Engineer: The target is competence protein ComGG from Bacillus subtilis: QYISRCMFEKETKELYIGENLLQNGVLLSIRHVLEERKGQEGTQQFLYGRVSYYIHDTSIKEQKEINLRVSTDSGTERTAQIVFDQKQKKLLRWTE

The starting design is a 65-residue minibinder: MSRAEELVKIGKDSFKEAMEIVNELLDILKGDEEGSRLFLALAGEFFERNDKMNEELMKKLKALE

A model of the two together, with the target as the first chain:
């Protein structure tokens, strides 16, 4: 029972951290697009882990497809893909 | 520190980091009232989702006791 609780508590923390990192990755990548930063990628370390993103053009000029990867300090990794419309300022898709 | 206190701290620290990015985005969108409103709504959705997730996880921790 103690071992089950310890594993659950670790999984709970990692899930919550990962979710926050993904949300920050979405915000960072949107900032990159709207600032018209040079390059197609970025990375940033946060208190509980790291986020990276890669931005791809699509057939629709205003729409960027962005691949996100997050890694918690304990090594949990997650990925997501979003589509952002920079003219409408809207997040059109989020796939994990 | 208790597990519940750890989740609260993680949420508070993460909210601060997210708000720094949101504030930078609002500066970029200065003068675009509709764009600013849409990003504030997105940030609000993230915050609300995180609060609900934290609450649900704390309930599960309580059930194990």
């Amino acid at each position: 029972q103690y071992i089950s609780r310890c594993m659950f508590e670790k999984e709970t923390k990692e899930l919550y951290i990962g979710e926050n990192l993904l949300q920050n990755g979405v915000l960072l990548s949107i900032r990159h697009v709207l600032e018209e930063r040079k390059g197609q990628e970025g990375t940033q370390q946060f208190l509980y882990g790291r986020v990276s993103y890669y931005i791809h053009d699509t057939s629709i000029k205003e729409q960027k497809e962005i691949n996100l990867r997050v890694s918690t300090d304990s090594g949990t990794e997650r990925t997501a893909q979003i589509v952002f419309d920079q003219k409408q300022k809207k997040l059109l898709r989020w796939t994990e | 520190m208790s597990r519940a206190e750890e989740l609260v701290k993680i949420g508070k620290d993460s909210f601060k980091e997210a708000m720094e990015i949101v504030n930078e985005l609002l500066d970029i969108l200065k003068g675009d009232e509709e764009g600013s409103r849409l990003f504030l709504a997105l940030a609000g959705e993230f915050f609300e989702r995180n609060d609900k997730m934290n609450e649900e996880l704390m309930k599960k921790l309580k059930a194990l006791e």

What does the site look like?

Analyst: Every structure and binding effect here is predicted by computation, not measured at the bench. The binder lays two helices along a mostly helical stretch of the target. That surface runs from Phe8 past Tyr16 and the polar Asn20, Gln23 and Asn24 to a hydrophobic patch around Val26, Leu27 and Ile30, with Leu91 and Trp94 alongside.

Engineer: The starting design is our baseline until a variant outranks it. The first trial puts methionine in place of Ile10, on the binder's first helix. What happens?

Analyst: Predicted binding is about the same, so the baseline stays. Ile10 lies against the target's Lys13, Tyr16, Ile17 and Tyr48. Methionine keeps all but Tyr16, which suggests that a flexible hydrophobic chain can do much the same job as the branched one.

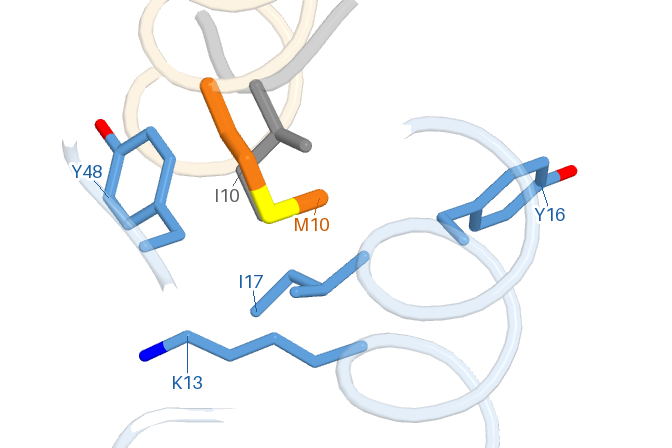
Methionine in place of Ile10, with the old side chain gray, the new one orange, and target Lys13, Tyr16, Ile17 and Tyr48 blue. Throughout, dashed lines are the polar contacts of just the one model drawn; the description keeps to bonds found in a majority of the models.

Engineer: What about phenylalanine in place of Asn54, on the second helix?

Analyst: This variant is predicted to bind more tightly and becomes the baseline. Both side chains contact the target's Tyr16, but an aromatic ring probably offers the tyrosine a broader nonpolar surface than a small amide does. The gain comes even though binder Arg3 now sits near the target's Lys13, another positive charge.

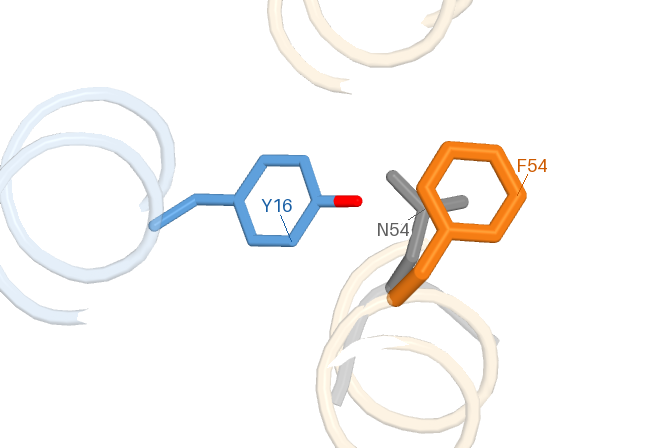
Phenylalanine in place of Asn54, beside target Tyr16.

Engineer: And glutamine in place of Glu65, at the binder's C-terminus?

Analyst: It makes no real difference to predicted binding, and Glu65 stays. The glutamate only grazes the target's Arg5, and glutamine has no lasting contact, so there seems little to gain or lose by removing this charge.

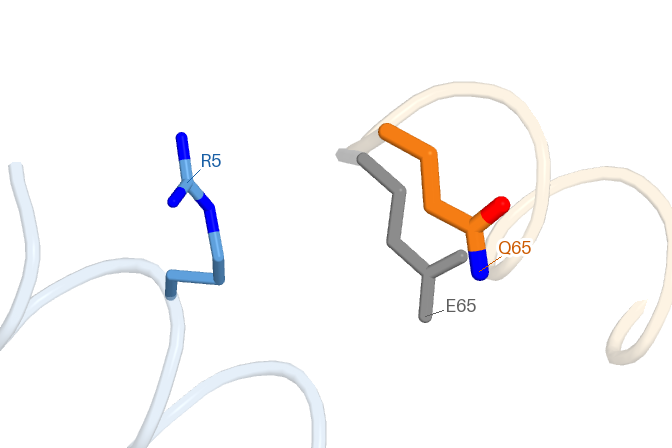
Glutamine in place of Glu65, with target Arg5.

Engineer: How does tyrosine in place of Phe46 fare, on the binder's second helix?

Analyst: Modelled binding holds level, so the baseline stands. Phenylalanine sits among the target's Gln23, Val26, Leu27 and Trp94. Tyrosine trades Leu27 for Leu91, and a backbone hydrogen bond to Gln23 disappears. The pocket apparently accommodates the added hydroxyl without rewarding it.

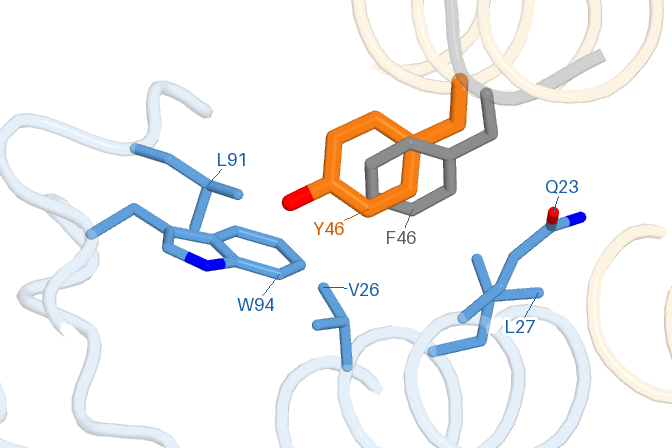
Tyrosine in place of binder Phe46, with target Gln23, Val26, Leu27, Leu91 and Trp94.

Engineer: Back on the first helix, what does tryptophan in place of Ile21 do?

Analyst: The design is predicted to bind far more weakly, and the mutation is dropped. Isoleucine nestles among the target's Asn24, Leu27, Leu28 and Phe46. Tryptophan keeps Leu28 and Phe46 but leaves Asn24 and Leu27 for Arg31 and Gln44. The large ring probably cannot enter the space that isoleucine fills.

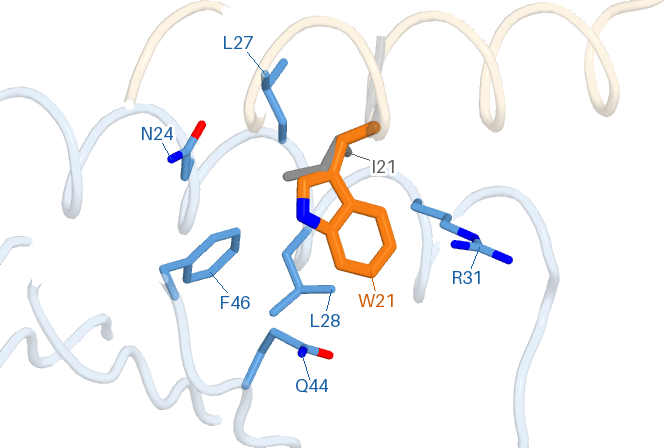
Tryptophan in place of Ile21, with target Asn24, Leu27, Leu28, Arg31, Gln44 and Phe46.

Engineer: And aspartate in place of Ile21?

Analyst: It is expected to bind more weakly than the baseline, so Ile21 remains. Aspartate keeps the target's Leu28 and forms a salt bridge with Arg31, but loses Asn24, Leu27 and Phe46. Binder Glu24 meanwhile loses its own bridge to Arg31. One ion pair seems merely to replace another, at the cost of hydrophobic contact.

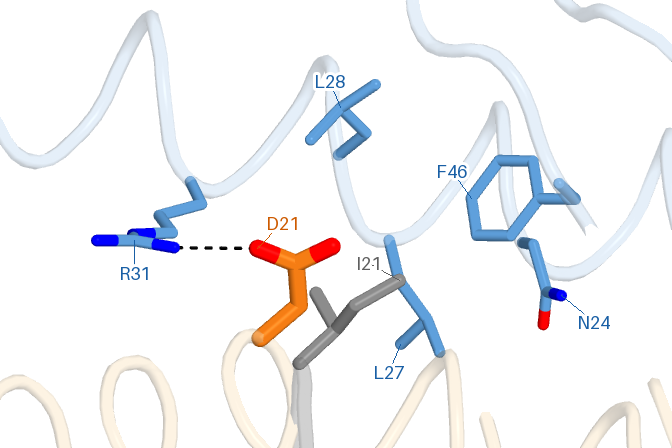
Aspartate in place of Ile21, with target Asn24, Leu27, Leu28, Arg31 and Phe46.

Engineer: What about histidine in place of Ile21?

Analyst: This too is predicted to bind more weakly and is set aside. Histidine touches the target's Phe46 and hydrogen-bonds to Arg31, which again loses its bridge to binder Glu24. All three replacements give up the target's Asn24 and Leu27, so a compact hydrophobic fit is likely what matters here.

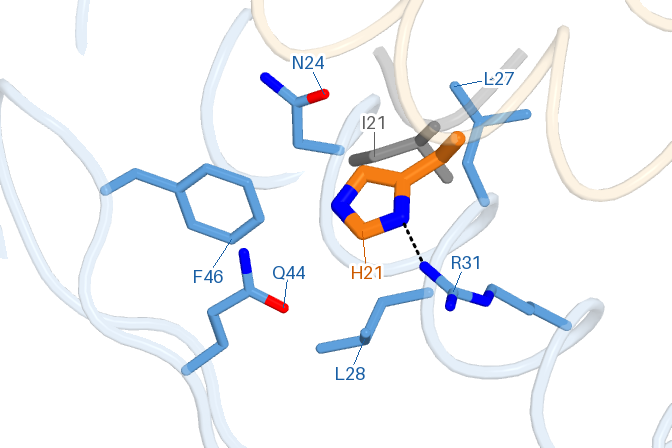
Histidine in place of Ile21, with target Asn24, Leu27, Leu28, Arg31, Gln44 and Phe46.

Engineer: The next trial has a mutation on each helix: methionine in place of Leu7 and leucine in place of Lys60. How does the pair do?

Analyst: Computed binding is essentially unchanged, and neither is kept. Met7 retains leucine's contact with the target's Tyr16 and adds Lys13, while Leu60 meets Phe8 as the lysine does. Nearby, binder Leu64 exchanges the target's Phe8 for Glu9. The separate effects of the two mutations cannot be told apart.

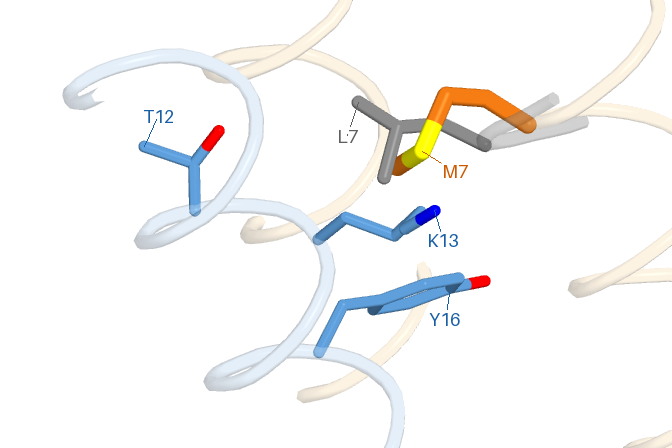
Methionine in place of Leu7, with target Thr12, Lys13 and Tyr16.

Engineer: What comes of isoleucine in place of Leu25, on the first helix?

Analyst: The prediction is that it binds more tightly, making this the new baseline. Both isomers touch the target's Leu27, Ile30 and Arg31, so those contacts alone don't explain it. Moving the branch may subtly reseat the binder: its Val22 gains the target's Leu27, its Leu38 gains Lys89, and its Asn50 hydrogen-bonds to Tyr16, although its Asp32 loses a salt bridge to Lys89.

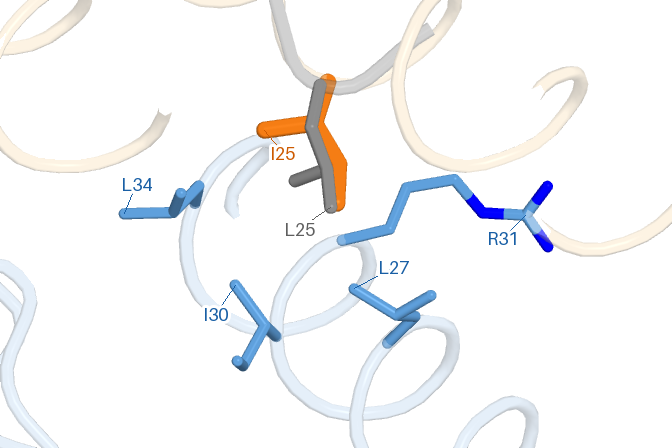
Isoleucine in place of Leu25, with target Leu27, Ile30, Arg31 and Leu34.

Engineer: And alanine in place of Gly11, on the same helix?

Analyst: Predicted affinity stays about where it is, and glycine is retained. Gly11 only brushes the target's Tyr16, whereas alanine's methyl group rests against it. Alanine also generally suits a helix better, but neither feature yields a clear benefit here.

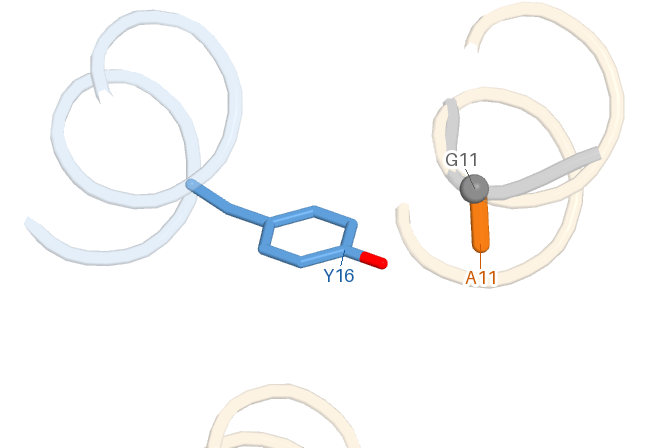
Alanine in place of Gly11, beside target Tyr16.

Engineer: On the second helix, how about leucine in place of Asn50?

Analyst: It is modelled to bind about as tightly as the baseline, which stays. Asparagine hydrogen-bonds to the target's Tyr16 and Asn20. Leucine's side chain cannot, and instead lies against Glu19, Asn20 and Gln23. The new packing may offset the lost bonds.

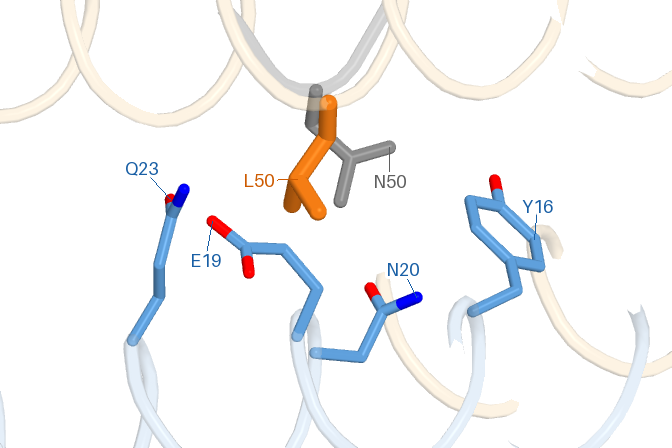
Leucine in place of Asn50, with target Tyr16, Glu19, Asn20 and Gln23.

Engineer: One turn along, what does tryptophan in place of Met53 do?

Analyst: That variant is predicted to bind more weakly, so methionine stays. Both residues contact the target's Leu15, Tyr16 and Glu19, and the losses lie elsewhere. Binder Ile25 leaves the target's Leu27, binder Phe46 leaves Gln23, and binder Asn50 loses its hydrogen bond to Tyr16. The rigid, bulky ring may nudge the binder out of position.

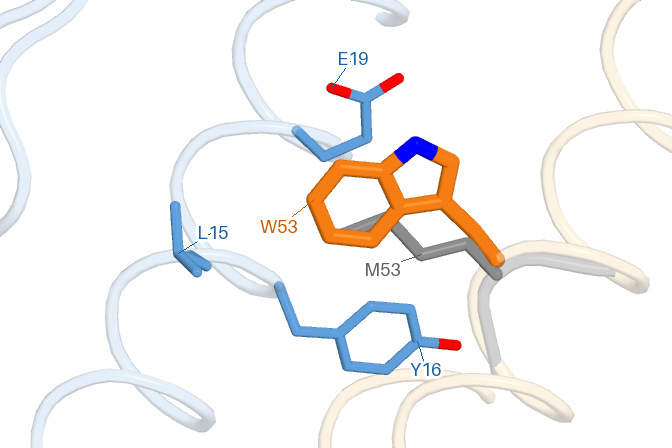
Tryptophan in place of Met53, with target Leu15, Tyr16 and Glu19.

Engineer: What about glutamine in place of Asn50?

Analyst: Expected binding is much the same, and the mutation is not carried forward. The longer amide keeps the hydrogen bond to the target's Asn20 but loses Tyr16. Together with the leucine trial, this suggests that the bond to Tyr16 is dispensable on its own.

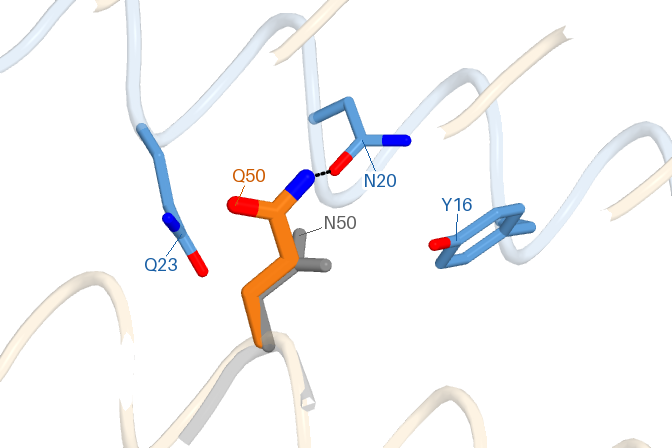
Glutamine in place of Asn50, with target Tyr16, Asn20 and Gln23.

Engineer: Suppose the second helix takes both leucine in place of Met53 and arginine in place of Lys60?

Analyst: The pair leaves predicted binding about level, and the baseline holds. Leu53 keeps the target's Tyr16 and Glu19 but lacks methionine's contact with Leu15. Arg60 touches the target's Phe8, as lysine does. Each mutation preserves the side chain's general character, which may be why little changes.

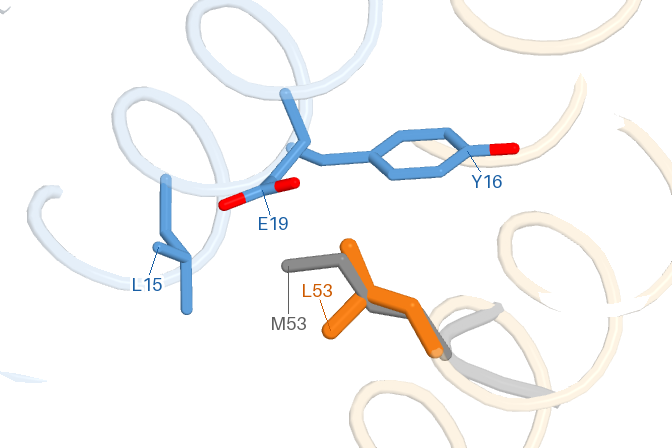
Leucine in place of Met53, with target Leu15, Tyr16 and Glu19.

Engineer: And methionine in place of the binder's Phe46?

Analyst: No clear change in binding is predicted, so it is not adopted. In this baseline, phenylalanine contacts the target's Gln23, Val26, Leu27, Leu91 and Trp94. Methionine gives up Leu91 and Trp94, while binder Phe39 and Phe47 pick up the target's Ile30 and Gln23, respectively. An aromatic ring seems optional here, perhaps because neighbors compensate.

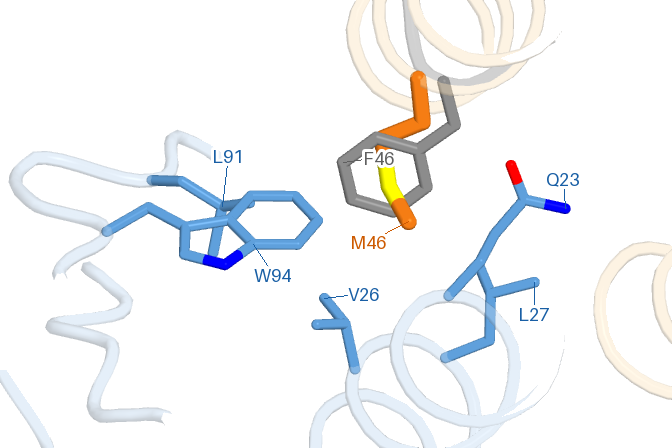
Methionine in place of binder Phe46, with target Gln23, Val26, Leu27, Leu91 and Trp94.

Engineer: What happens with leucine in place of Arg3, on the first helix, together with leucine in place of Phe46?

Analyst: This design is predicted to bind slightly more tightly, and both mutations enter the baseline. Arg3 forms a salt bridge with the target's Glu9 but sits near the like-charged Lys13. Leu3 sheds both the attraction and the repulsion, and rests against Glu9, Thr12 and Lys13. Leu46 keeps the target's Val26, Leu27 and Trp94 while losing Gln23 and Leu91. Binder Phe39 also gains the target's Ile30, and binder Leu42 gains Phe84. Neither mutation appears alone, so neither can take the credit.

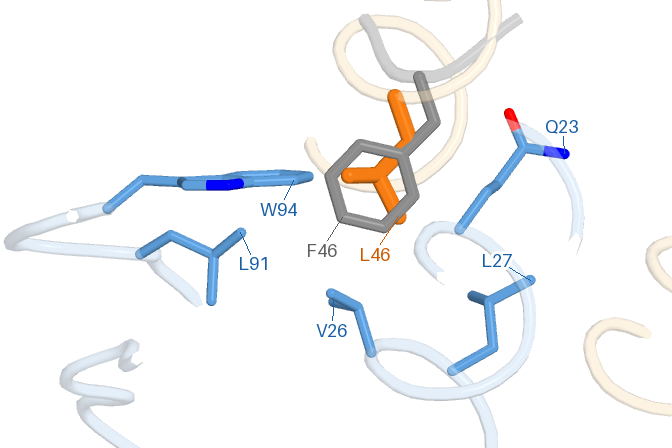
Leucine in place of binder Phe46, with target Gln23, Val26, Leu27, Leu91 and Trp94.

Engineer: How does phenylalanine in place of Lys9 fare, on the first helix?

Analyst: Computed binding hardly moves, and Lys9 stays. Either side chain only skims the target's Tyr48. This position probably lies too far toward the rim for a hydrophobic ring to find a partner.

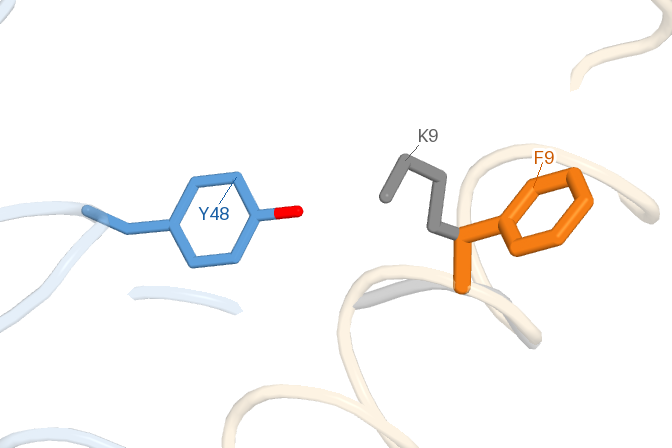
Phenylalanine in place of Lys9, with target Tyr48.

Engineer: And tryptophan in place of Lys9, combined with methionine in place of Ile25?

Analyst: They are predicted to bind about as tightly as the baseline, so neither is kept. Trp9 makes only glancing contact with the target's Tyr48, like lysine. Ile25 touches the target's Leu27 and Arg31 in this baseline, whereas Met25 keeps Arg31 and trades Leu27 for Ile30 and Leu34. The packing appears to be redistributed without a net gain.

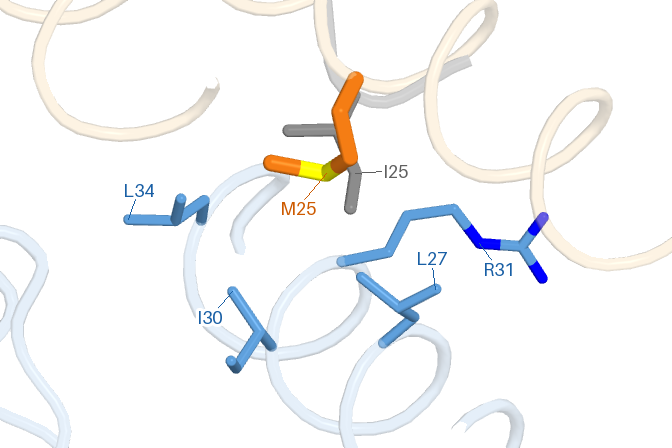
Methionine in place of Ile25, with target Leu27, Ile30, Arg31 and Leu34.

Engineer: Which design ranks highest overall?

Analyst: It has leucine in place of Arg3, isoleucine in place of Leu25, leucine in place of Phe46 and phenylalanine in place of Asn54. Its interface is modelled with confidence, and it is predicted to bind far more tightly than the starting design.

Its sequence is: MSLAEELVKIGKDSFKEAMEIVNEILDILKGDEEGSRLFLALAGELFERNDKMFEELMKKLKALE

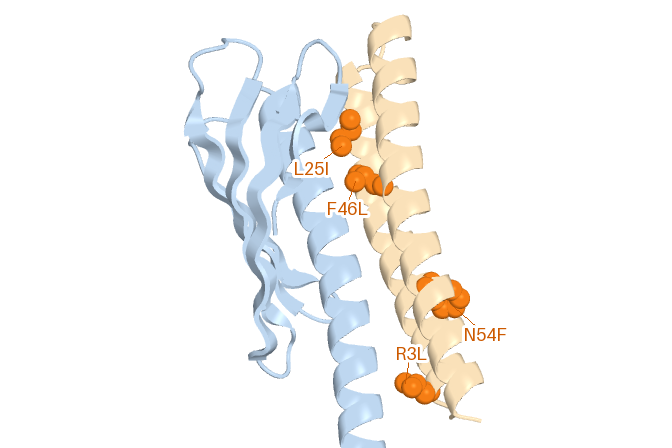
The whole final complex, with the target pale blue, the binder pale orange, and side chains that differ from the start as orange spheres.

Engineer: So what does this target want from a binder?

Analyst: The predictions favor well-fitted hydrophobic side chains in two regions. Around the target's Leu27, they favor isoleucine at binder positions 21 and 25, although methionine at 25 holds level in a paired trial. Binder position 46, facing Val26 and Trp94, is more permissive: phenylalanine, tyrosine and methionine are comparable, and leucine has a slight edge when accompanied by Leu3.

Around the target's Tyr16, they favor phenylalanine at binder position 54 and a slimmer chain, such as methionine, at 53. Position 50 accepts either an amide or leucine. The top design also pairs binder Glu24 with the target's Arg31, and binder Arg49 with Glu19 and Glu96, though no trial isolates those salt bridges.

The predictions argue against tryptophan at binder positions 21 and 53, and against charged or polar residues at 21, even when they gain a bond to the target's Arg31. Mutations at the binder's fringe, at positions 9 and 65, bring no predicted benefit.